Editing a nanobody against HspQ

The surface this nanobody covers on the bacterial heat shock protein HspQ is built from strands, neighbouring loops and a little helix, with hydrophobic and charged side chains lying side by side. All the structures and changes in binding described here come from computation, not from experiment.

The target sequence is: MTDPTMRTAKFGLGAVVRHRIYPFRGIVFDVDPIFDNTEEWWLAIPEEVRPRKDQPFYHLLAENAESEYVAYVSEQNLVPDTSGEALRHAGIAEVFERDAAGTYRIRDRHPN

The starting nanobody is: EVQLVESGGGLVQAGGSLRLSCVASGINIGNQLMAWYRQPPGNERDWVATIVGRRTFYADSVKGRFTVSRDNAKNTLYLQMNSLEPEDTATYYCWDLENNIWGQGTLVTVSS

The two are predicted to dock like this:
Amino acid sequence: MTDPTMRTAKFGLGAVVRHRIYPFRGIVFDVDPIFDNTEEWWLAIPEEVRPRKDQPFYHLLAENAESEYVAYVSEQNLVPDTSGEALRHAGIAEVFERDAAGTYRIRDRHPN
Amino acid sequence: EVQLVESGGGLVQAGGSLRLSCVASGINIGNQLMAWYRQPPGNERDWVATIVGRRTFYADSVKGRFTVSRDNAKNTLYLQMNSLEPEDTATYYCWDLENNIWGQGTLVTVSS
């Protein structure tokens, strides 16, 4: 069985990232090694900016100036967010814990 | 009009089970962050469970007993509640993060 970590995804869970083109940022809560949404979703992206499917795609708790949402973004369009600013997203506390150093770790999902 | 409508609450004996439903209209719940909260009589609204993408998260008090899920074809969020305790007595609300809307709530009463 292939070890998914050998696919060398650029970002891990809890990484704070921003879109390199559009003015939003977010925190990674899940990673697909390759594109894993519907063909209809992919074809809805304008052809001239449609990303390659053969790269990691990231599920983000995302925010811009006006709203908080969930985004699905290709690796080619993400860069680290170096701002140091805390995320405002209302879902952060439900999905992540923040340690004393300010590092985000995803909550334990295992049943008790 | 955008609405969330909870149902399935009622009176149940301790140790029993209930399944709550939250039907969304005017929006698609998709892979967005949805949550269950509850408000015990005379108390503040408390977080219960969250679903975002394919991941689920639970408050410690319900972990192992409650399961949040959704059916996108029916545009419905569920909360399966097992091994109910009198302390689970509350009005249960569903919440949609992206639109910041709440349902009207459904009352769960657990008798000893």
């Amino acid at each position: 069985m292939t070890d998914p970590t050998m696919r060398t995804a650029k970002f891990g869970l809890g990484a704070v990232v921003r879109h390199r083109i559009y003015p939003f940022r977010g925190i990674v809560f899940d990673v697909d090694p390759i594109f894993d949404n519907t063909e209809e979703w992919w074809l809805a992206i304008p052809e001239e900016v449609r990303p390659r499917k053969d790269q990691p795609f990231y599920h983000l708790l995302a925010e811009n100036a006006e709203s908080e949402y969930v985004a699905y973004v290709s690796e080619q369009n993400l860069v680290p967010d170096t701002s140091g600013e805390a995320l405002r997203h209302a879902g952060i506390a439900e999905v992540f814990e923040r340690d004393a150093a300010g590092t985000y770790r995803i909550r334990d999902r295992h049943p008790n | 009009e955008v609405q969330l409508v909870e149902s399935g609450g009622g009176l149940v004996q301790a140790g029993g089970s209930l399944r709550l439903s939250c039907v969304a209209s005017g929006i698609n719940i998709g892979n967005q962050l949805m949550a269950w909260y509850r408000q015990p009589p005379g108390n503040e609204r408390d977080w219960v469970a969250t679903i975002v993408g394919r991941r689920t998260f639970y408050a410690d008090s319900v972990k192992g007993r409650f399961t949040v899920s959704r059916d996108n074809a029916k545009n419905t969020l569920y909360l399966q509640m097992n091994s109910l305790e009198p302390e689970d007595t509350a009005t249960y609300y569903c919440w949609d993060l992206e639109n910041n809307i709440w349902g009207q709530g459904t009352l769960v009463t657990v008798s000893s």

Residues are numbered sequentially along each chain, not by an antibody scheme. At the start, the binder's CDR1 loop lies against target Val70 and Gly91, CDR2 spans the area around target Phe29 and Ile106, and CDR3 reaches target Tyr69 and Ala90. Part of the framework faces the target's helix. Each variant makes one edit to the reference, meaning the best design so far, which is initially the starting nanobody.

What happens when F57A cuts a CDR2 ring down to a methyl group? The edit is predicted to weaken binding greatly. Binder Phe57 rests against target Val95, Ile106 and Arg107, and alanine is probably too short to cover this largely hydrophobic patch. The variant cannot be placed on the target with confidence, and the reference stays.

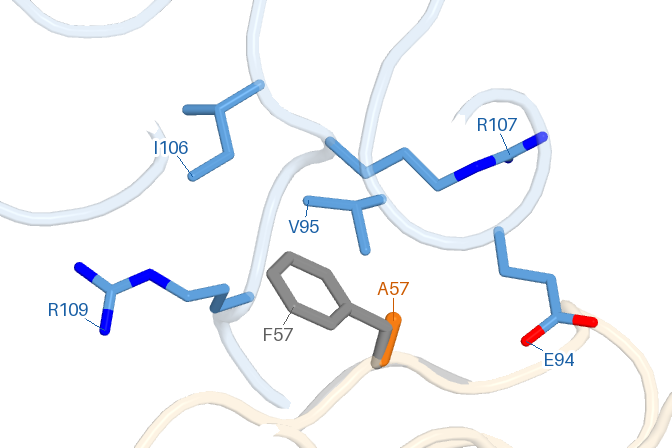
F57A is laid onto the earlier design's pose near target Val95, Ile106 and Arg107, with the old side chain gray, the new one orange and target residues blue. Each close-up shows one of several predicted models, with close polar atoms joined by dashes; the text counts only contacts that most of the models share.

How does R54I, a swap of charge for a branched hydrocarbon in CDR2, fare? It is expected to hurt badly. Binder Arg54 forms salt bridges with Asp30 and Asp32 on a target strand. Isoleucine cannot pair with these acids, which may be why no reliable complex emerges.

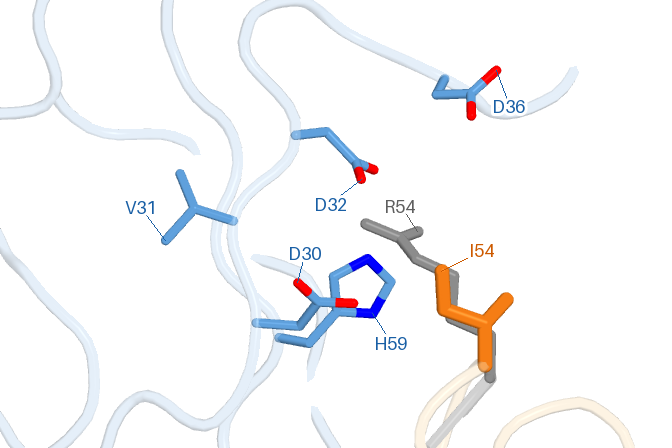
R54I is shown with target Asp30, Val31 and Asp32.

What about the same swap next door, R55I? This is predicted to weaken binding, though less severely. Binder Arg55 hydrogen-bonds to the backbone of target Phe29, forms a salt bridge with Asp30, and lies against both of them and Ile106. The variant's placement is uncertain, but isoleucine could replace only the nonpolar part of that work.

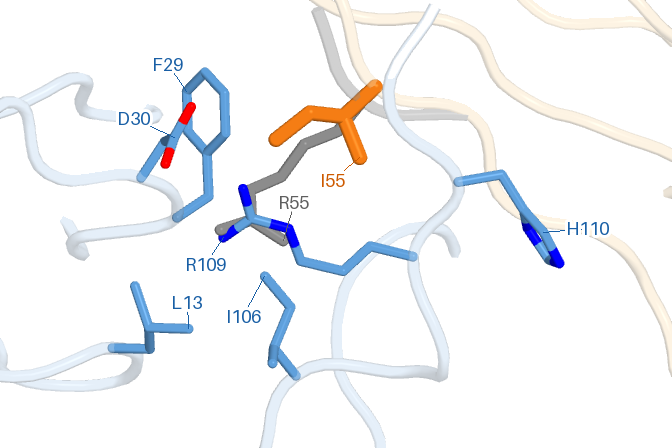
R55I appears beside target Phe29, Asp30 and Ile106.

What does L33F do by putting a ring into CDR1? It is predicted to strengthen binding, and the variant becomes the reference. Binder Leu33 rests only on target Gly91, whereas Phe33 also reaches Leu61, Glu94 and Val95, suggesting that the ring fills space leucine leaves empty. Nearby, binder Trp47 gains a hydrogen bond to target Glu94, while binder Thr50 stops packing against that residue.

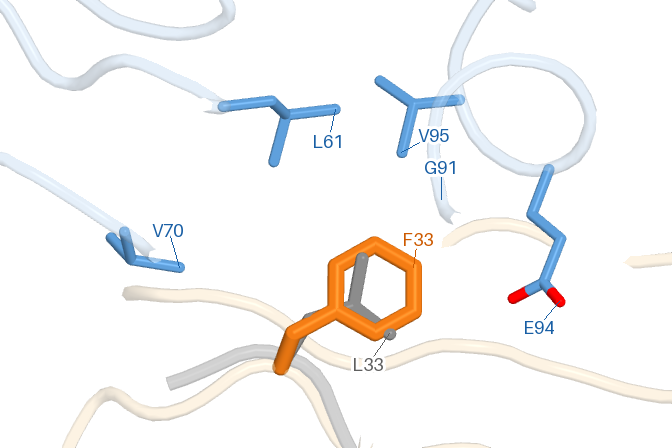
L33F is drawn among target Leu61, Gly91, Glu94 and Val95.

With Phe33 carried forward, how is the extra carbon of V52I received? The edit is expected to hurt a great deal. Binder Val52, in CDR2, sits against the ring of target Phe29, and with isoleucine there is no dependable bound arrangement. Both side chains are hydrophobic and branch near the backbone, so size is the likely problem.

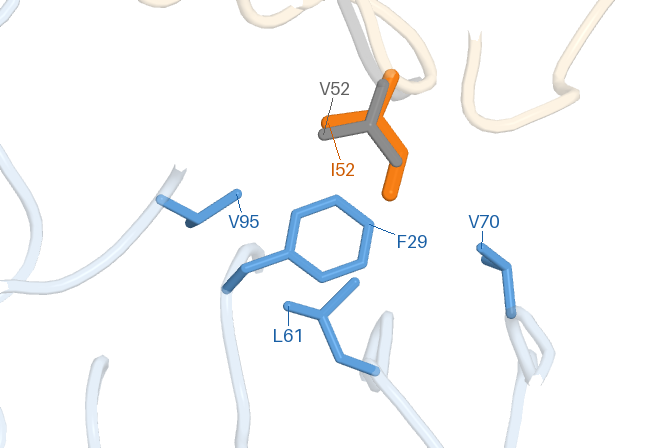
V52I is shown near target Phe29, Leu61 and Val70.

What if V52F sets an aromatic ring opposite target Phe29? Binding is predicted to weaken sharply. Aromatic rings can stack well, but they need room, and the space that valine occupies against Phe29 may offer too little. The new contacts cannot be established.

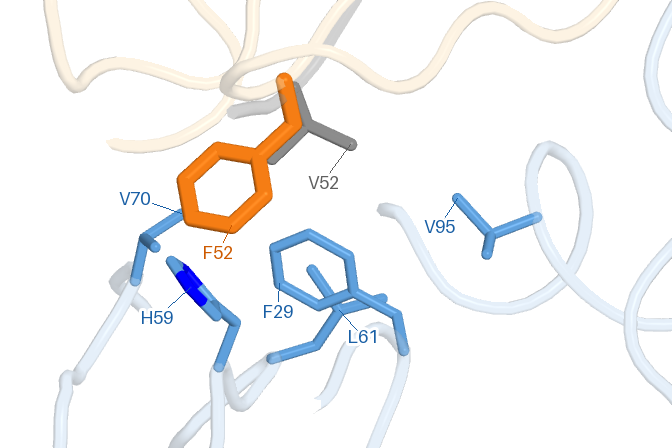
V52F is laid onto the earlier design's pose beside target Phe29, His59 and Leu61.

Does moving the branch point outward with V52L make a difference? This edit, too, is predicted to weaken binding greatly. Valine's contact with target Phe29 gives way to an uncertain placement. Every replacement tried here is larger than valine, so a tight space is a reasonable inference, and Val52 stays.

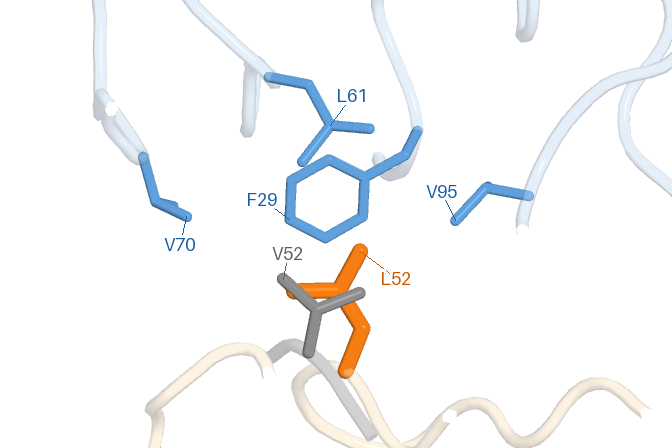
V52L appears with target Phe29, Leu61 and Val95.

What follows when F33W enlarges the CDR1 ring? It is expected to hurt severely. Binder Phe33 fits among target Leu61, Gly91, Glu94 and Val95, while the tryptophan variant finds no convincing position. Its fused rings may exceed the available space or bring a polar NH into an unsuitable spot.

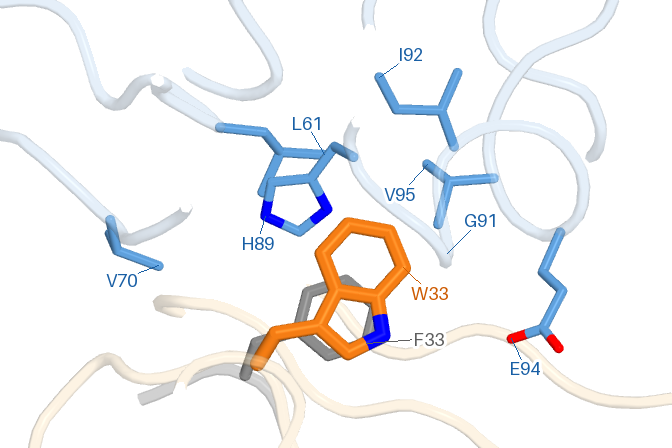
F33W is drawn with target Leu61, Gly91, Glu94 and Val95.

How does a small polar residue do in R54S? The edit is predicted to weaken binding by a wide margin. The salt bridges from binder Arg54 to target Asp30 and Asp32 disappear, and serine only grazes Asp30. A hydroxyl can hydrogen-bond to an acid, but this one seems too distant, and it brings no positive charge.

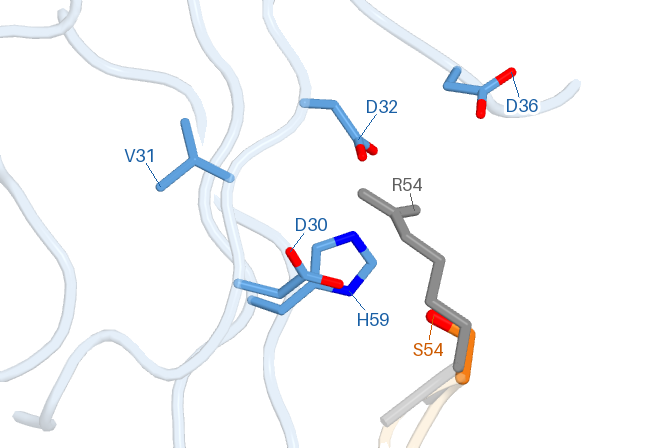
R54S is shown beside target Asp30 and Asp32.

What comes of F57I, which removes the ring but keeps a sizeable hydrophobic group? It is expected to hurt heavily. In the reference, binder Phe57 covers target Val95 and Ile106, but the isoleucine variant has no trustworthy placement. Hydrophobic character alone appears insufficient, and the ring's reach or flat face may matter.

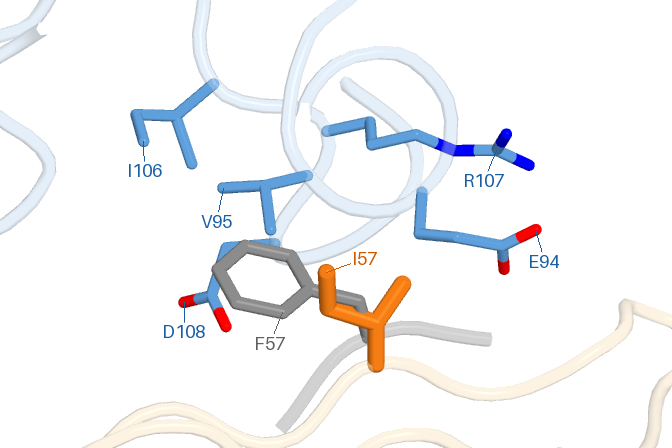
F57I appears near target Val95, Ile106 and Arg107.

Turning to CDR3, what is the effect of W95L? It is predicted to weaken binding. Binder Trp95 leans on Ala90 in a target loop, whereas leucine makes no lasting contact. Binder Leu97 also loses its packing against target Glu68 and His89, and binder Arg55 comes close to the like charge of target Arg109. The large ring may therefore help position the rest of the interface.

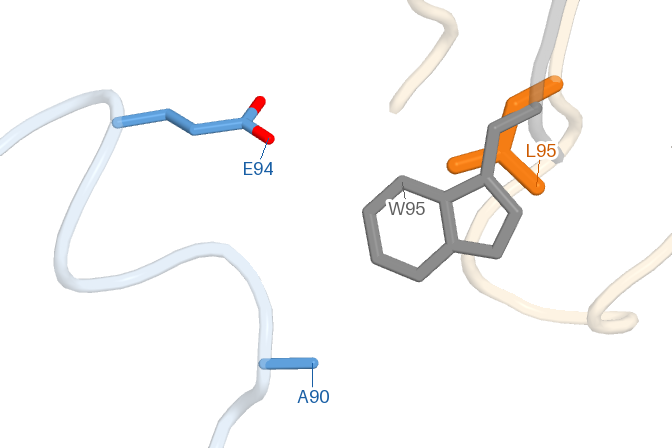
W95L is shown with target Ala90 and Glu94.

How does the same loop respond to L97A? The edit is expected to hurt. Binder Leu97 lies across target Glu68, His89 and Ala90, while alanine merely brushes His89, so lost coverage is a plausible cause. Elsewhere, binder Phe57 picks up contact with target Arg109, and binder Trp47 loses contact with target Arg107.

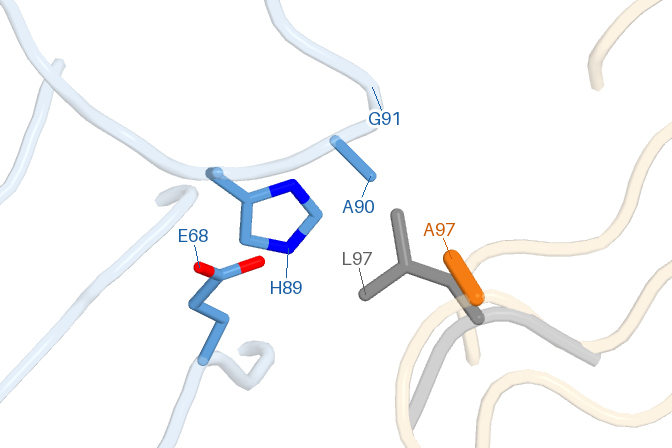
L97A is drawn beside target Glu68, His89 and Ala90.

Where does R54H leave the design? Binding is predicted to weaken greatly. In place of arginine's salt bridges to target Asp30 and Asp32, histidine holds no consistent contact. It is shorter and mostly uncharged at neutral pH, so, like isoleucine and serine, it probably lacks the reach and charge this site favors.

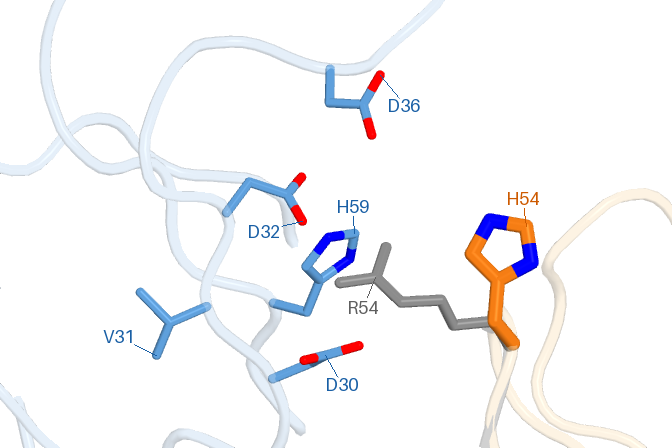
R54H appears with target Asp30, Asp32 and His59.

What happens when E98L makes a CDR3 acid hydrophobic? It is expected to hurt badly. Binder Glu98 rests against target Tyr69, and the leucine variant cannot be positioned reliably. That contact does not explain the result, since leucine could in principle lie against a tyrosine too.

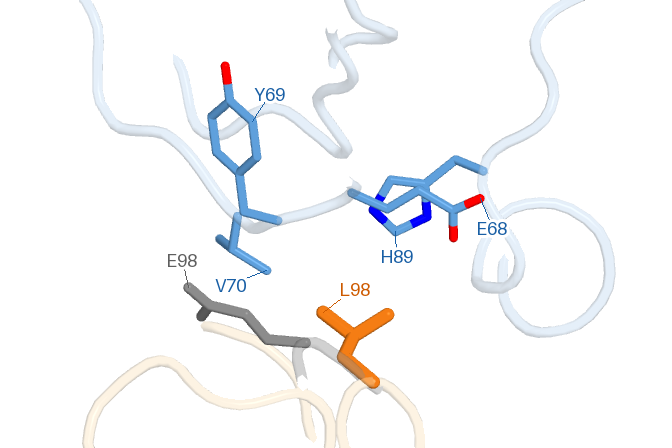
E98L is shown near target Glu68, Tyr69 and Val70.

What does the added hydroxyl of F33Y do? It is predicted to weaken binding sharply. The surroundings of binder Phe33 include hydrophobic target Leu61 and Val95, and the tyrosine variant yields no clear complex. As with tryptophan, extra bulk or a poorly accommodated polar group could be responsible.

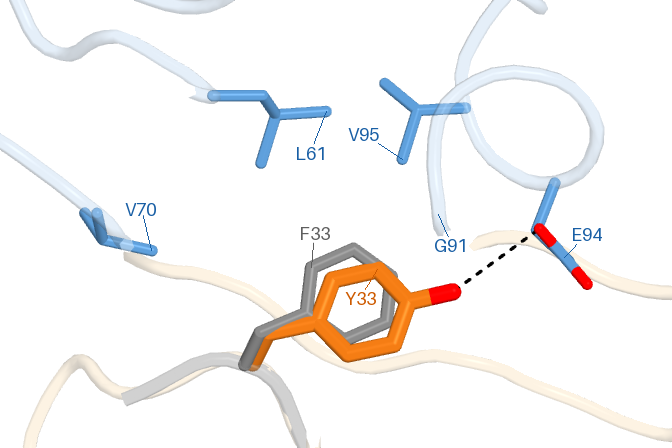
F33Y is drawn among target Leu61, Gly91, Glu94 and Val95.

How much does Y58N, another CDR2 edit, matter? Predicted binding is about the same, so the reference is kept. Binder Tyr58 touches target His110, while asparagine has no stable partner. Binder Trp95 also loses its contact with target Ala90, and binder Arg55 approaches positively charged target Arg109. The His110 contact seems dispensable, and since the other shifts also accompany W95L, they may not by themselves explain that earlier result.

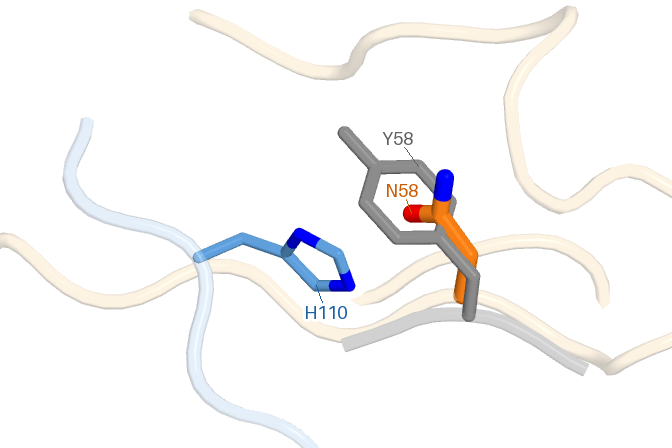
Y58N appears beside target His110.

What results when A35S adds a hydroxyl in CDR1? The edit is predicted to strengthen binding greatly, and this variant becomes the reference. Binder Ala35 scarcely reaches Glu94 on the target's helix, but Ser35 hydrogen-bonds to it, joining binder Tyr37, Trp47 and Thr50. A carboxylate gives up water on entering an interface, and serine probably helps replace those lost partners while adding very little bulk.

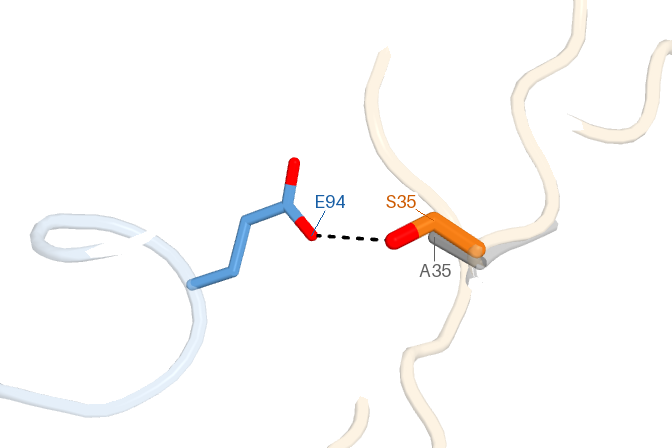
A35S is shown with target Glu94.

With both Phe33 and Ser35 in place, how does L97A fare? This time it is expected to leave binding essentially unchanged, and the reference keeps Leu97. Alanine gives up leucine's contacts with target Glu68, His89 and Ala90, but binder Phe33 now touches target His89, and binder Arg55 lies against target Arg109. These contacts, or the support from Ser35, may offset the loss. The cost of an edit can depend on the design that receives it.

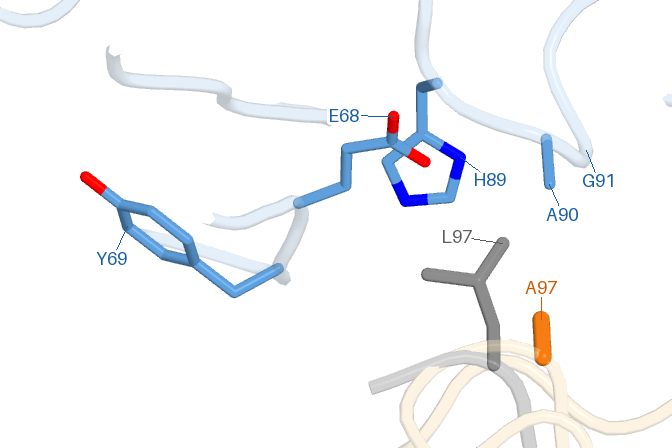
L97A is drawn with target Glu68, Tyr69, His89 and Ala90.

What does F57R do by offering a long, charged side chain? It is predicted to weaken binding severely. Binder Phe57 lies on target Val95, Ile106 and Arg107, and the variant has no credible bound position. Like alanine and isoleucine, arginine lacks the aromatic ring this patch seems to prefer, and target Arg107 may also repel it.

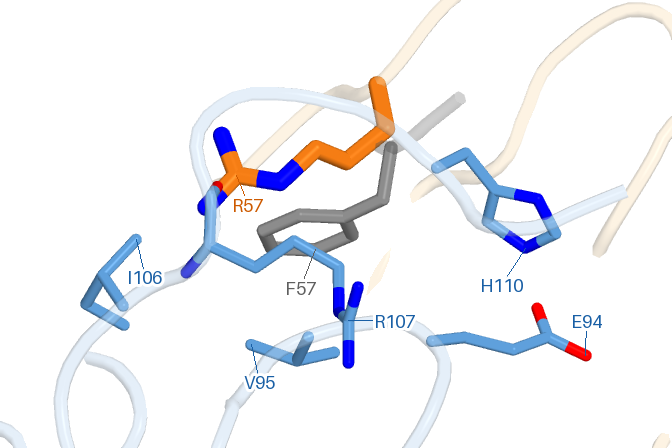
F57R appears near target Val95, Ile106 and Arg107.

The best design overall carries L33F and A35S. It is predicted to bind far more strongly than the starting nanobody, and its interface is modelled with confidence.

Its sequence is: EVQLVESGGGLVQAGGSLRLSCVASGINIGNQFMSWYRQPPGNERDWVATIVGRRTFYADSVKGRFTVSRDNAKNTLYLQMNSLEPEDTATYYCWDLENNIWGQGTLVTVSS

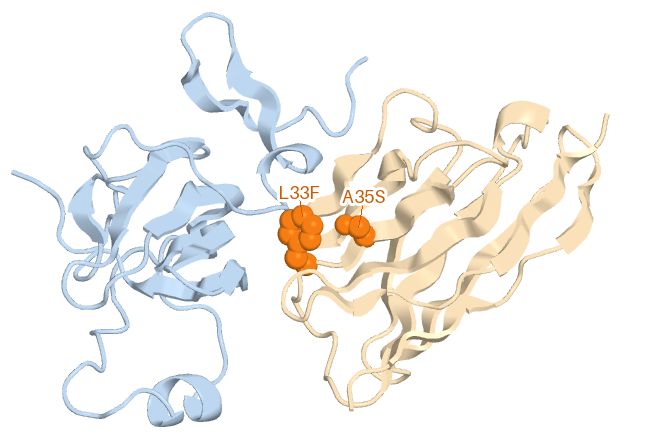
The whole final complex is shown with the target pale blue, the binder pale orange and the side chains changed by L33F and A35S as orange spheres.

The predictions favor a binder that gives each acidic site at the heart of this surface a suitable partner. Target Glu94 is best surrounded by neutral hydrogen-bond donors, here binder Ser35, Tyr37, Trp47 and Thr50. Target Asp30 and Asp32 call for long, positive side chains: binder Arg54 pairs with both, and binder Arg55 ties Asp30 to the neighbouring target backbone. Shorter, uncharged replacements for these arginines are expected to hurt.

At the hydrophobic sites, the predictions favor a close match in shape. Binder position 33 suits phenylalanine, which reaches target Leu61 and Val95, while leucine falls short and tyrosine and tryptophan fare much worse. Position 52 suits a small valine against target Phe29, and position 57 a phenylalanine across target Val95 and Ile106. In the binder's CDR3, Trp95 and Glu98 are worth keeping, whereas Leu97 appears less important once Ser35 is present. Binder Tyr58 can give way to asparagine with little predicted effect. The changes to avoid are extra bulk at 52, anything larger than phenylalanine at 33, loss of the ring at 57 or 95, leucine at 98, and loss of positive charge at 54 or 55.